Designing a minibinder against ribosomal protein bL17

The surface covered by this minibinder was mostly a patch of beta strands, with acidic side chains on one side, basic ones on the other and hydrophobic ones between. It belongs to the large ribosomal subunit protein bL17 from Coprothermobacter, possibly represented here by a single domain. All structures and binding effects below came from computation, with none measured in a lab.

Target sequence: MKHRVDGRKLGRKTEARIALLRTLSKQLVIHGEVETTLPKAKELKRFADKLVTHAKSKELHDIRLVEKHLGDRELVKKLTDEIAPRFAEVNGGYTTVLKTGFRKGDGAPTAIVRWSK

Starting binder, 93 residues: GELRRRIRRLLRWVRRNPRELRRRLRELREEHKRQAEEDEENGEADEGVENAAKYEENDPKLIYVVFRLLYREMGVDPTSAEAKAAYRRYIEQ

The predicted pose of the binder on its target:
Amino acid sequence: MKHRVDGRKLGRKTEARIALLRTLSKQLVIHGEVETTLPKAKELKRFADKLVTHAKSKELHDIRLVEKHLGDRELVKKLTDEIAPRFAEVNGGYTTVLKTGFRKGDGAPTAIVRWSK
Amino acid sequence: GELRRRIRRLLRWVRRNPRELRRRLRELREEHKRQAEEDEENGEADEGVENAAKYEENDPKLIYVVFRLLYREMGVDPTSAEAKAAYRRYIEQ
């Protein structure tokens, strides 16, 4: 358990988890899909669906949140101008998880995450 | 390039081995069925996760997963424009 001297620093596992989700989200925006373990794919789905929700909004604070996570103006533009408009008429379900089997070494279940449209 | 040659070999294999392709599709469906049953028993069912057992063997999503597995066997980057075009060409024929 991690605790600041002043009690304000949050755990390093949370920071590492968010950094991974940001990396996976960038790959999803760049390539239209990404392969990872099934648990991480489910997490990415939730994270990326929220990103699309923010990108569909024209409000500044939502776009700034997208910028915070993607860190690259070209990726933000791609998400807001190219990807999010595909989902203008739906609420949710922007990403789909497709199971692809098991990883050789440890047998971990794998999946791809891709945009639903 | 080497990528295009690998993809050409893959498409030739798929065309010449329709029974093997169907076997792989059936195996994938059966595996998804087993996984879905396990998820239900564990209370981990998730509507956002596609259950391939619901689909016909010729469903584009199942075929795509098989193509991704074939790409992996051949060392082909599945996100490349060439790999995506190969899948699309197969589906549209």

The binder's second helix and the following loop lay around target K99 and V97, while its third helix crossed L98 and I112 to reach E33 and E35. Each mutant was compared with the parent, meaning the best design up to that point.

The first mutant, A36E with Y64K, was predicted to diminish binding. Binder A36 had only grazed target K99, but Y64 had hydrogen-bonded to E33 and rested against I112. Lysine might suit the acid, but it lacks a ring's broad surface. The mutant could not be placed reliably on the target, so this remains an inference.

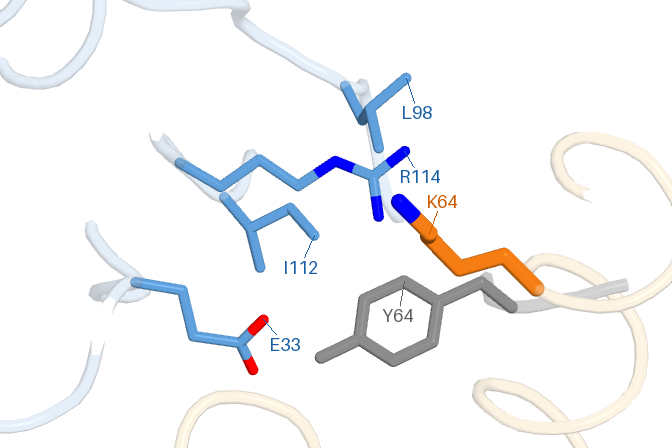
Y64K overlaid on the parent's pose near E33, L98 and I112, with the old side chain gray, the new one orange and target residues blue. Throughout, dashed lines are the polar contacts of just the one model drawn; a bond that most other predictions lack is treated as absent in the text.

E44I, G48P, K61E and V65F together were predicted to be damaging, and left the binding position uncertain. The backbone of binder G48 had hydrogen-bonded to target V97, an arrangement that proline could disrupt. Binder K61 and V65 had both touched L98, where a bulky phenylalanine may have been hard to fit.

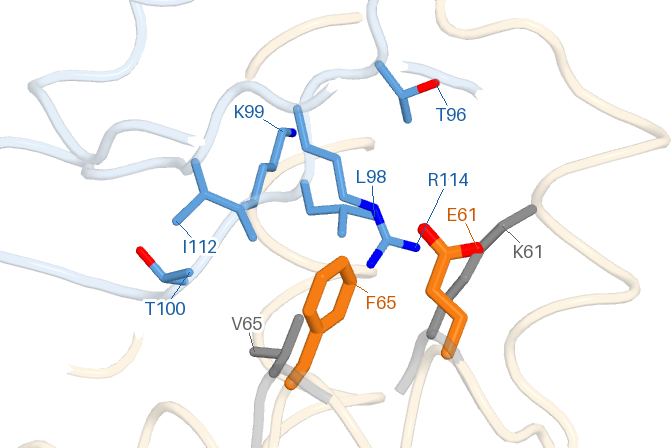
V65F and K61E overlaid on the parent's pose near target T96, L98 and T100.

With Q35E and K84Y, predicted binding was reduced. Binder Q35 had hydrogen-bonded to target K99, and K84 to the backbone of H31. Glutamate beside a lysine looks attractive, yet no dependable complex emerged to show whether they paired.

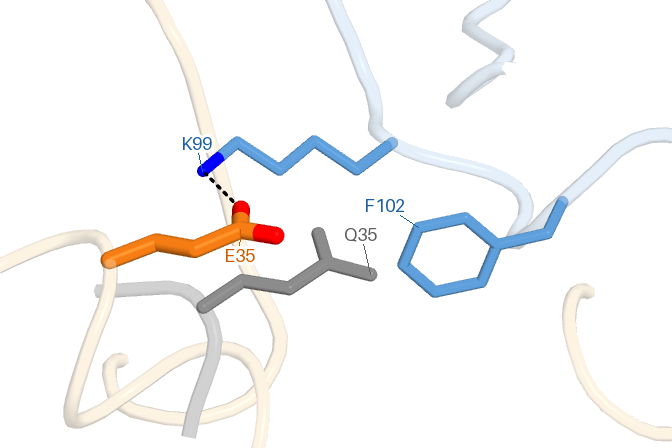
Q35E beside target K99 and F102.

The combination of V49D, R68Q, L69A and R72F was predicted to diminish binding, again without a trustworthy structure. It removed the binder's arginine salt bridges to target E33 and E35. It also put a charge where V49 had nestled among target K42, V97 and K99. Either could have been costly.

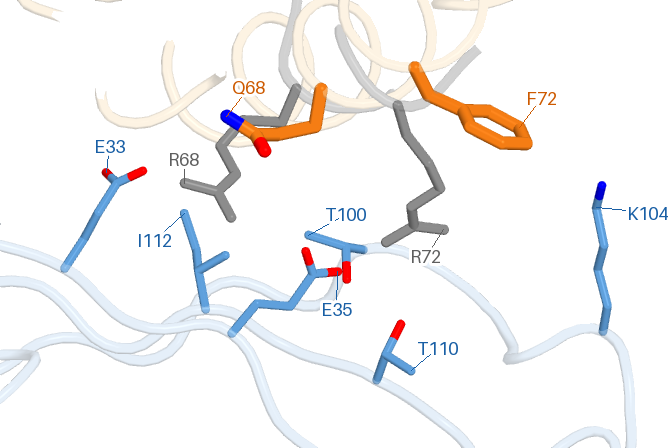
R72F and R68Q overlaid on the parent's pose near target E33, E35 and I112.

D39F, G48Q, R68E and L69V were predicted to be damaging as a set. Binder D39 could no longer form its salt bridge with target K99, and position 68 would have presented an acid to E33 and E35. Repulsion is plausible, though the mutant's placement was unresolved.

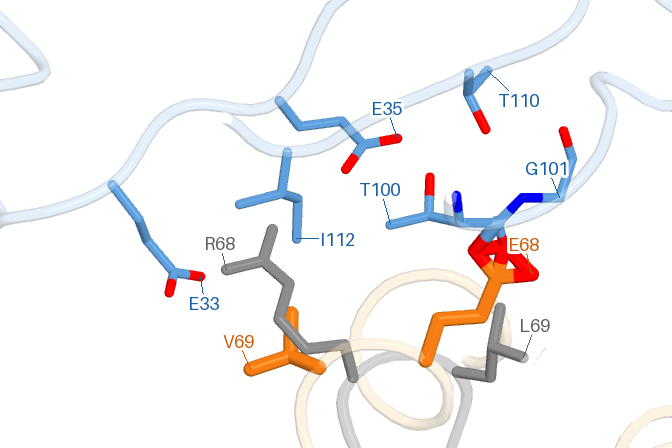
R68E and L69V near target E33, E35 and T100.

Predicted binding was also reduced by G48Y, V49N, R68N and K84R, with no convincing docked arrangement. In the binder's loop, a large ring replaced the glycine beside target V97 and a polar group replaced the neighboring valine. Asparagine at 68 could not reproduce arginine's salt bridges.

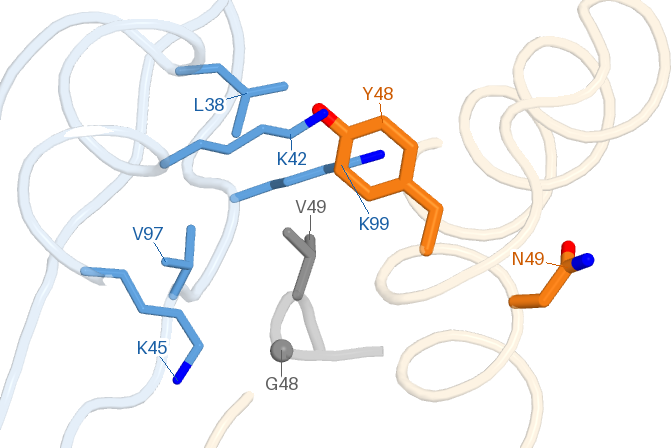
G48Y and V49N overlaid on the parent's pose near target K42, V97 and K99.

The mutant carrying E31S, D46N, Y64Q and R68Q was predicted to diminish binding. Binder E31 had leaned against target F102, while Y64 and R68 had both covered I112. Smaller polar replacements probably offered less packing surface, although the model was too uncertain to show it.

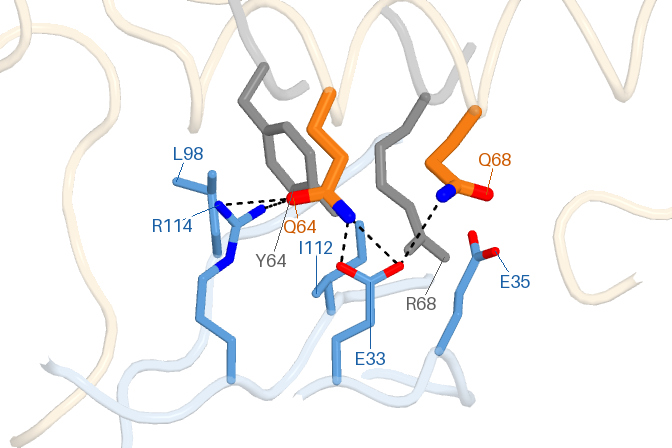
Y64Q and R68Q near target E33, E35 and I112.

Pairing H32E with R68K was predicted to be damaging. Binder H32 had hydrogen-bonded to the backbone of target K99. Lysine at 68 preserved the positive charge, but not the flat, branched tip of the arginine that had engaged E33 and E35. With no reliable pose, the two effects could not be separated.

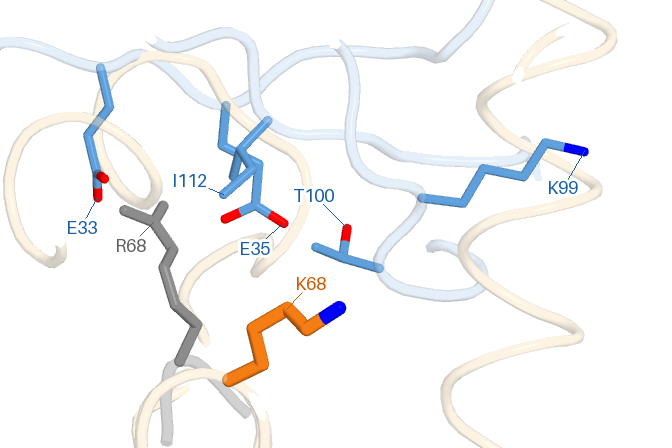
R68K overlaid on the parent's pose near target E33, E35 and I112.

For Q35E with Y64F, predicted binding was reduced and the complex was again uncertain. Phenylalanine kept the binder's ring but dropped the hydroxyl that could bond to target E33. Both mutants containing Q35E had now fared poorly, though neither tested it alone.

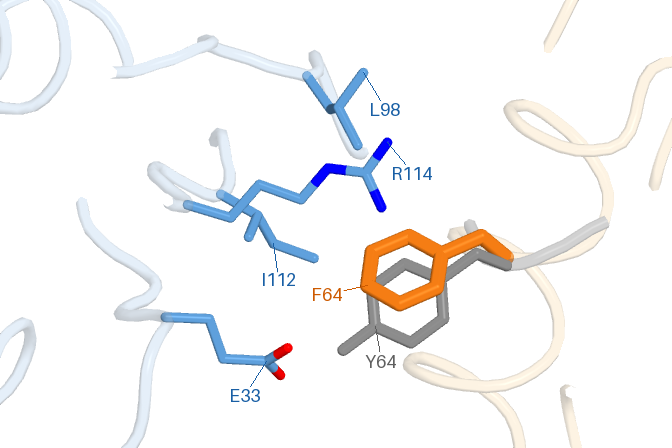
Y64F near target E33, L98, I112 and R114.

H32N, D39E, Y64F and R68W were predicted to boost binding greatly, and this mutant became the parent. Binder F64 gave up the hydrogen bond to target E33 but extended its contacts to L98 and R114. W68 exchanged arginine's salt bridges for a hydrogen bond to E35 and lay against E33, E35 and I112, while binder K84 picked up a salt bridge with E33. Binder E39 kept the bridge to target K99, although positions 32 and 35 lost their hydrogen bonds to that residue in this model.

The two rings plausibly covered the strands well while other groups satisfied the acids. No single change can take the credit, and Y64F had just appeared in a losing mutant, so its company evidently mattered.

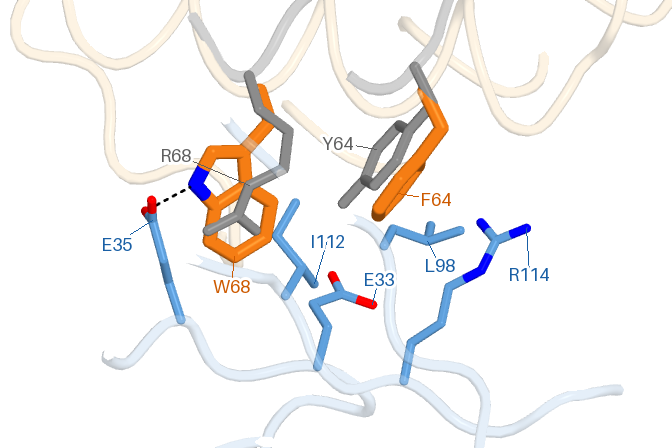
Y64F and R68W among target E33, E35, L98, I112 and R114.

Q35M with E47P was predicted to be advantageous, and both were carried forward. Binder Q35 had touched target K99 and F102, and methionine added G101 and P109, suggesting that a flexible nonpolar chain suited this spot. Binder E38 also came against F102. Position 47 had no consistent target contact before or after, though proline may have stiffened the loop.

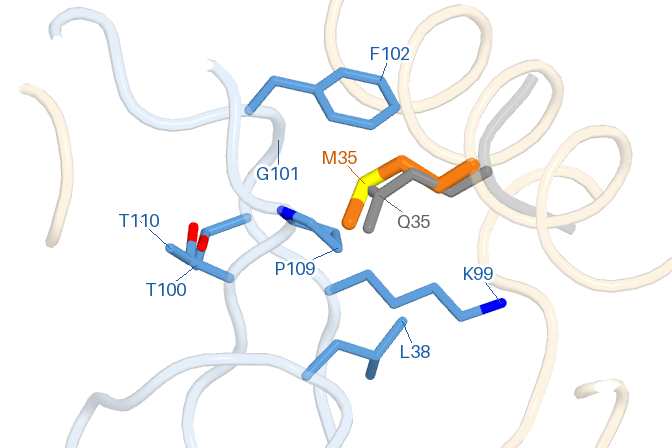
Q35M beside target K99, G101, F102 and P109.

Predicted binding was improved again by A52L and R72K, giving a new parent. Binder L52 brushed target L98 and K99, where alanine had made no lasting contact, and K72 retained the salt bridge to E35. These small differences do not clearly explain the gain.

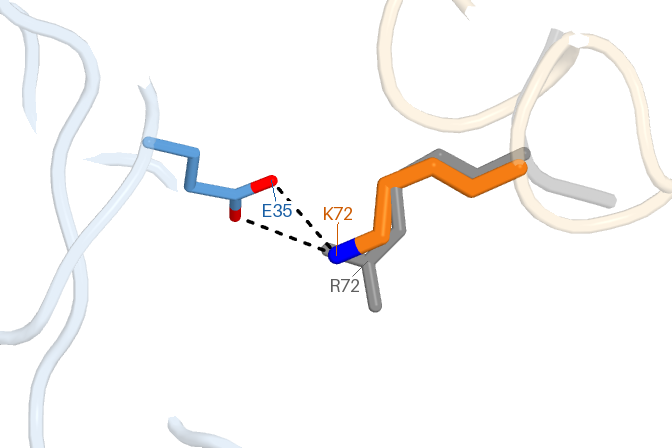
R72K beside target E35.

N32R, E39D, K72Y and T79L were predicted to be severely damaging, and no credible pose remained. In the parent, binder N32 had regained the hydrogen bond to the backbone of target K99, E39 bridged both K42 and K99, and T79 touched H31. Arginine may have been repelled by K99, aspartate may have been too short to span both lysines, and tyrosine could not keep the salt bridge to E35.

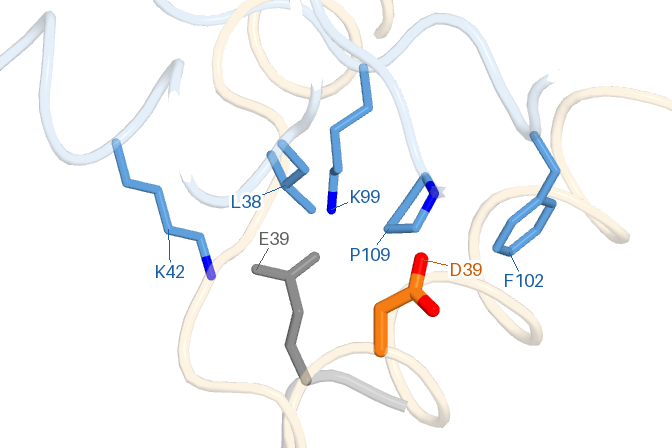
E39D overlaid on the parent's pose near target L38, K42 and K99.

A36S with F64N was predicted to diminish binding sharply. Both new binder residues made hydrogen bonds, S36 to target K99 and N64 to R114. However, the ring's contacts with L98 and I112 vanished, and binder E31, V65 and W68 lost their contacts with G101, T100 and E33, respectively. The added bonds apparently could not make up for the lost packing.

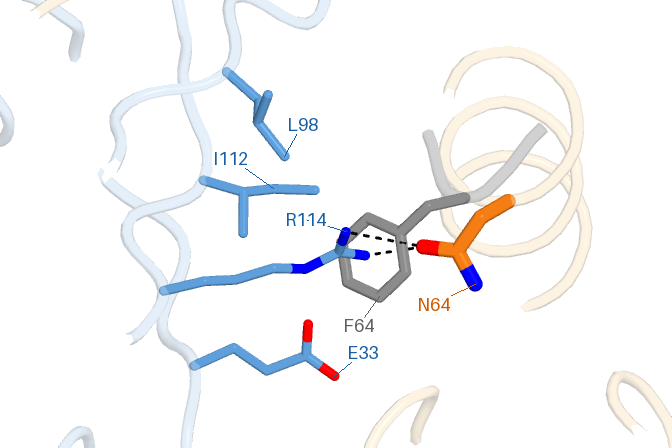
F64N near target L98, I112 and R114.

With F64D and V65Q, predicted binding was greatly reduced, and the binder had no well-defined position. Both residues had covered target L98, with F64 also reaching I112 and V65 reaching T100. Aspartate might have paired with R114, but polar groups were probably a poor match for this hydrophobic center.

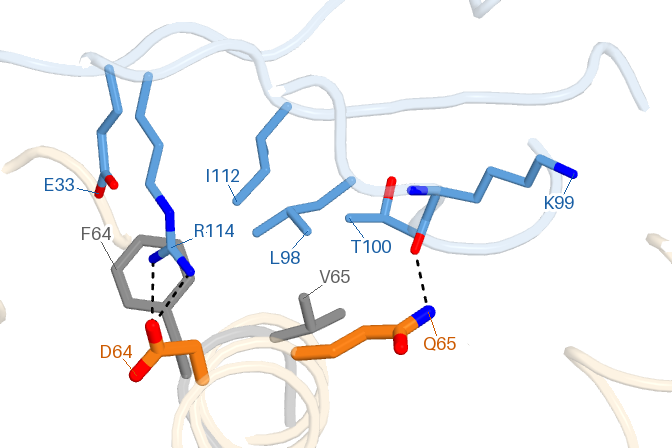
V65Q and F64D overlaid on the parent's pose near target L98, T100, I112 and R114.

M35D with E44R was predicted to be damaging. Binder D35 formed a salt bridge with target K99 but surrendered methionine's contacts with G101, F102 and P109. Position 44 lost its backbone hydrogen bond to K42, and neighboring contacts of binder L28, E31 and N32 also disappeared. As with Q35E, an acid at 35 accompanied a poorer result.

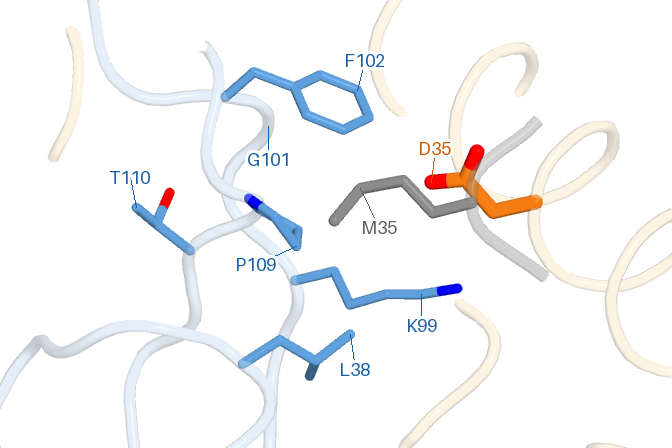
M35D near target K99, G101, F102 and P109.

The best design overall was the parent established by A52L and R72K, which also carried H32N, Q35M, D39E, E47P, Y64F and R68W. Its predicted binding was greatly improved over the start, and its interface was modelled with confidence.

Final sequence: GELRRRIRRLLRWVRRNPRELRRRLRELREENKRMAEEEEENGEADPGVENLAKYEENDPKLIFVVFWLLYKEMGVDPTSAEAKAAYRRYIEQ

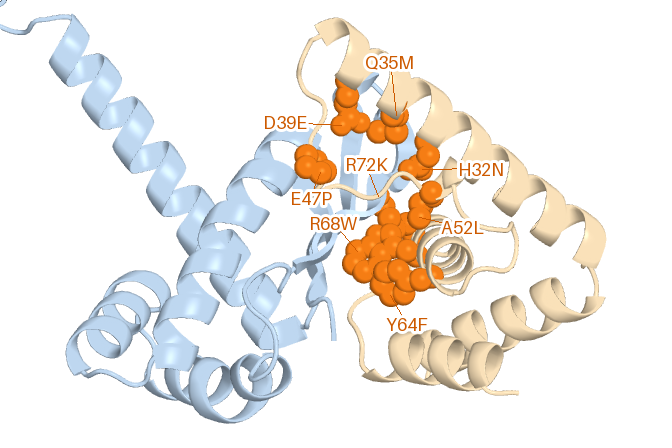
The final complex, with the target pale blue, the binder pale orange and side chains that differ from the start as orange spheres.

For this target, the predictions favor a nonpolar center with complementary charges around it, bearing in mind that every change was tested in combination. On the binder, that means phenylalanine at 64 and valine at 65 over target L98, tryptophan at 68 between I112 and the acids, and methionine at 35 against F102 and P109. Around these, they favor glutamate at 39 for target K42 and K99, and lysines at 72 and 84 for E35 and E33. Binder N32's bond to the K99 backbone is worth preserving, as is the loop that holds V49 and the E50 backbone against V97. The predictions argue against polar replacements for the ring at 64, acids at 35 or 68, and trading broad packing for an extra hydrogen bond or salt bridge.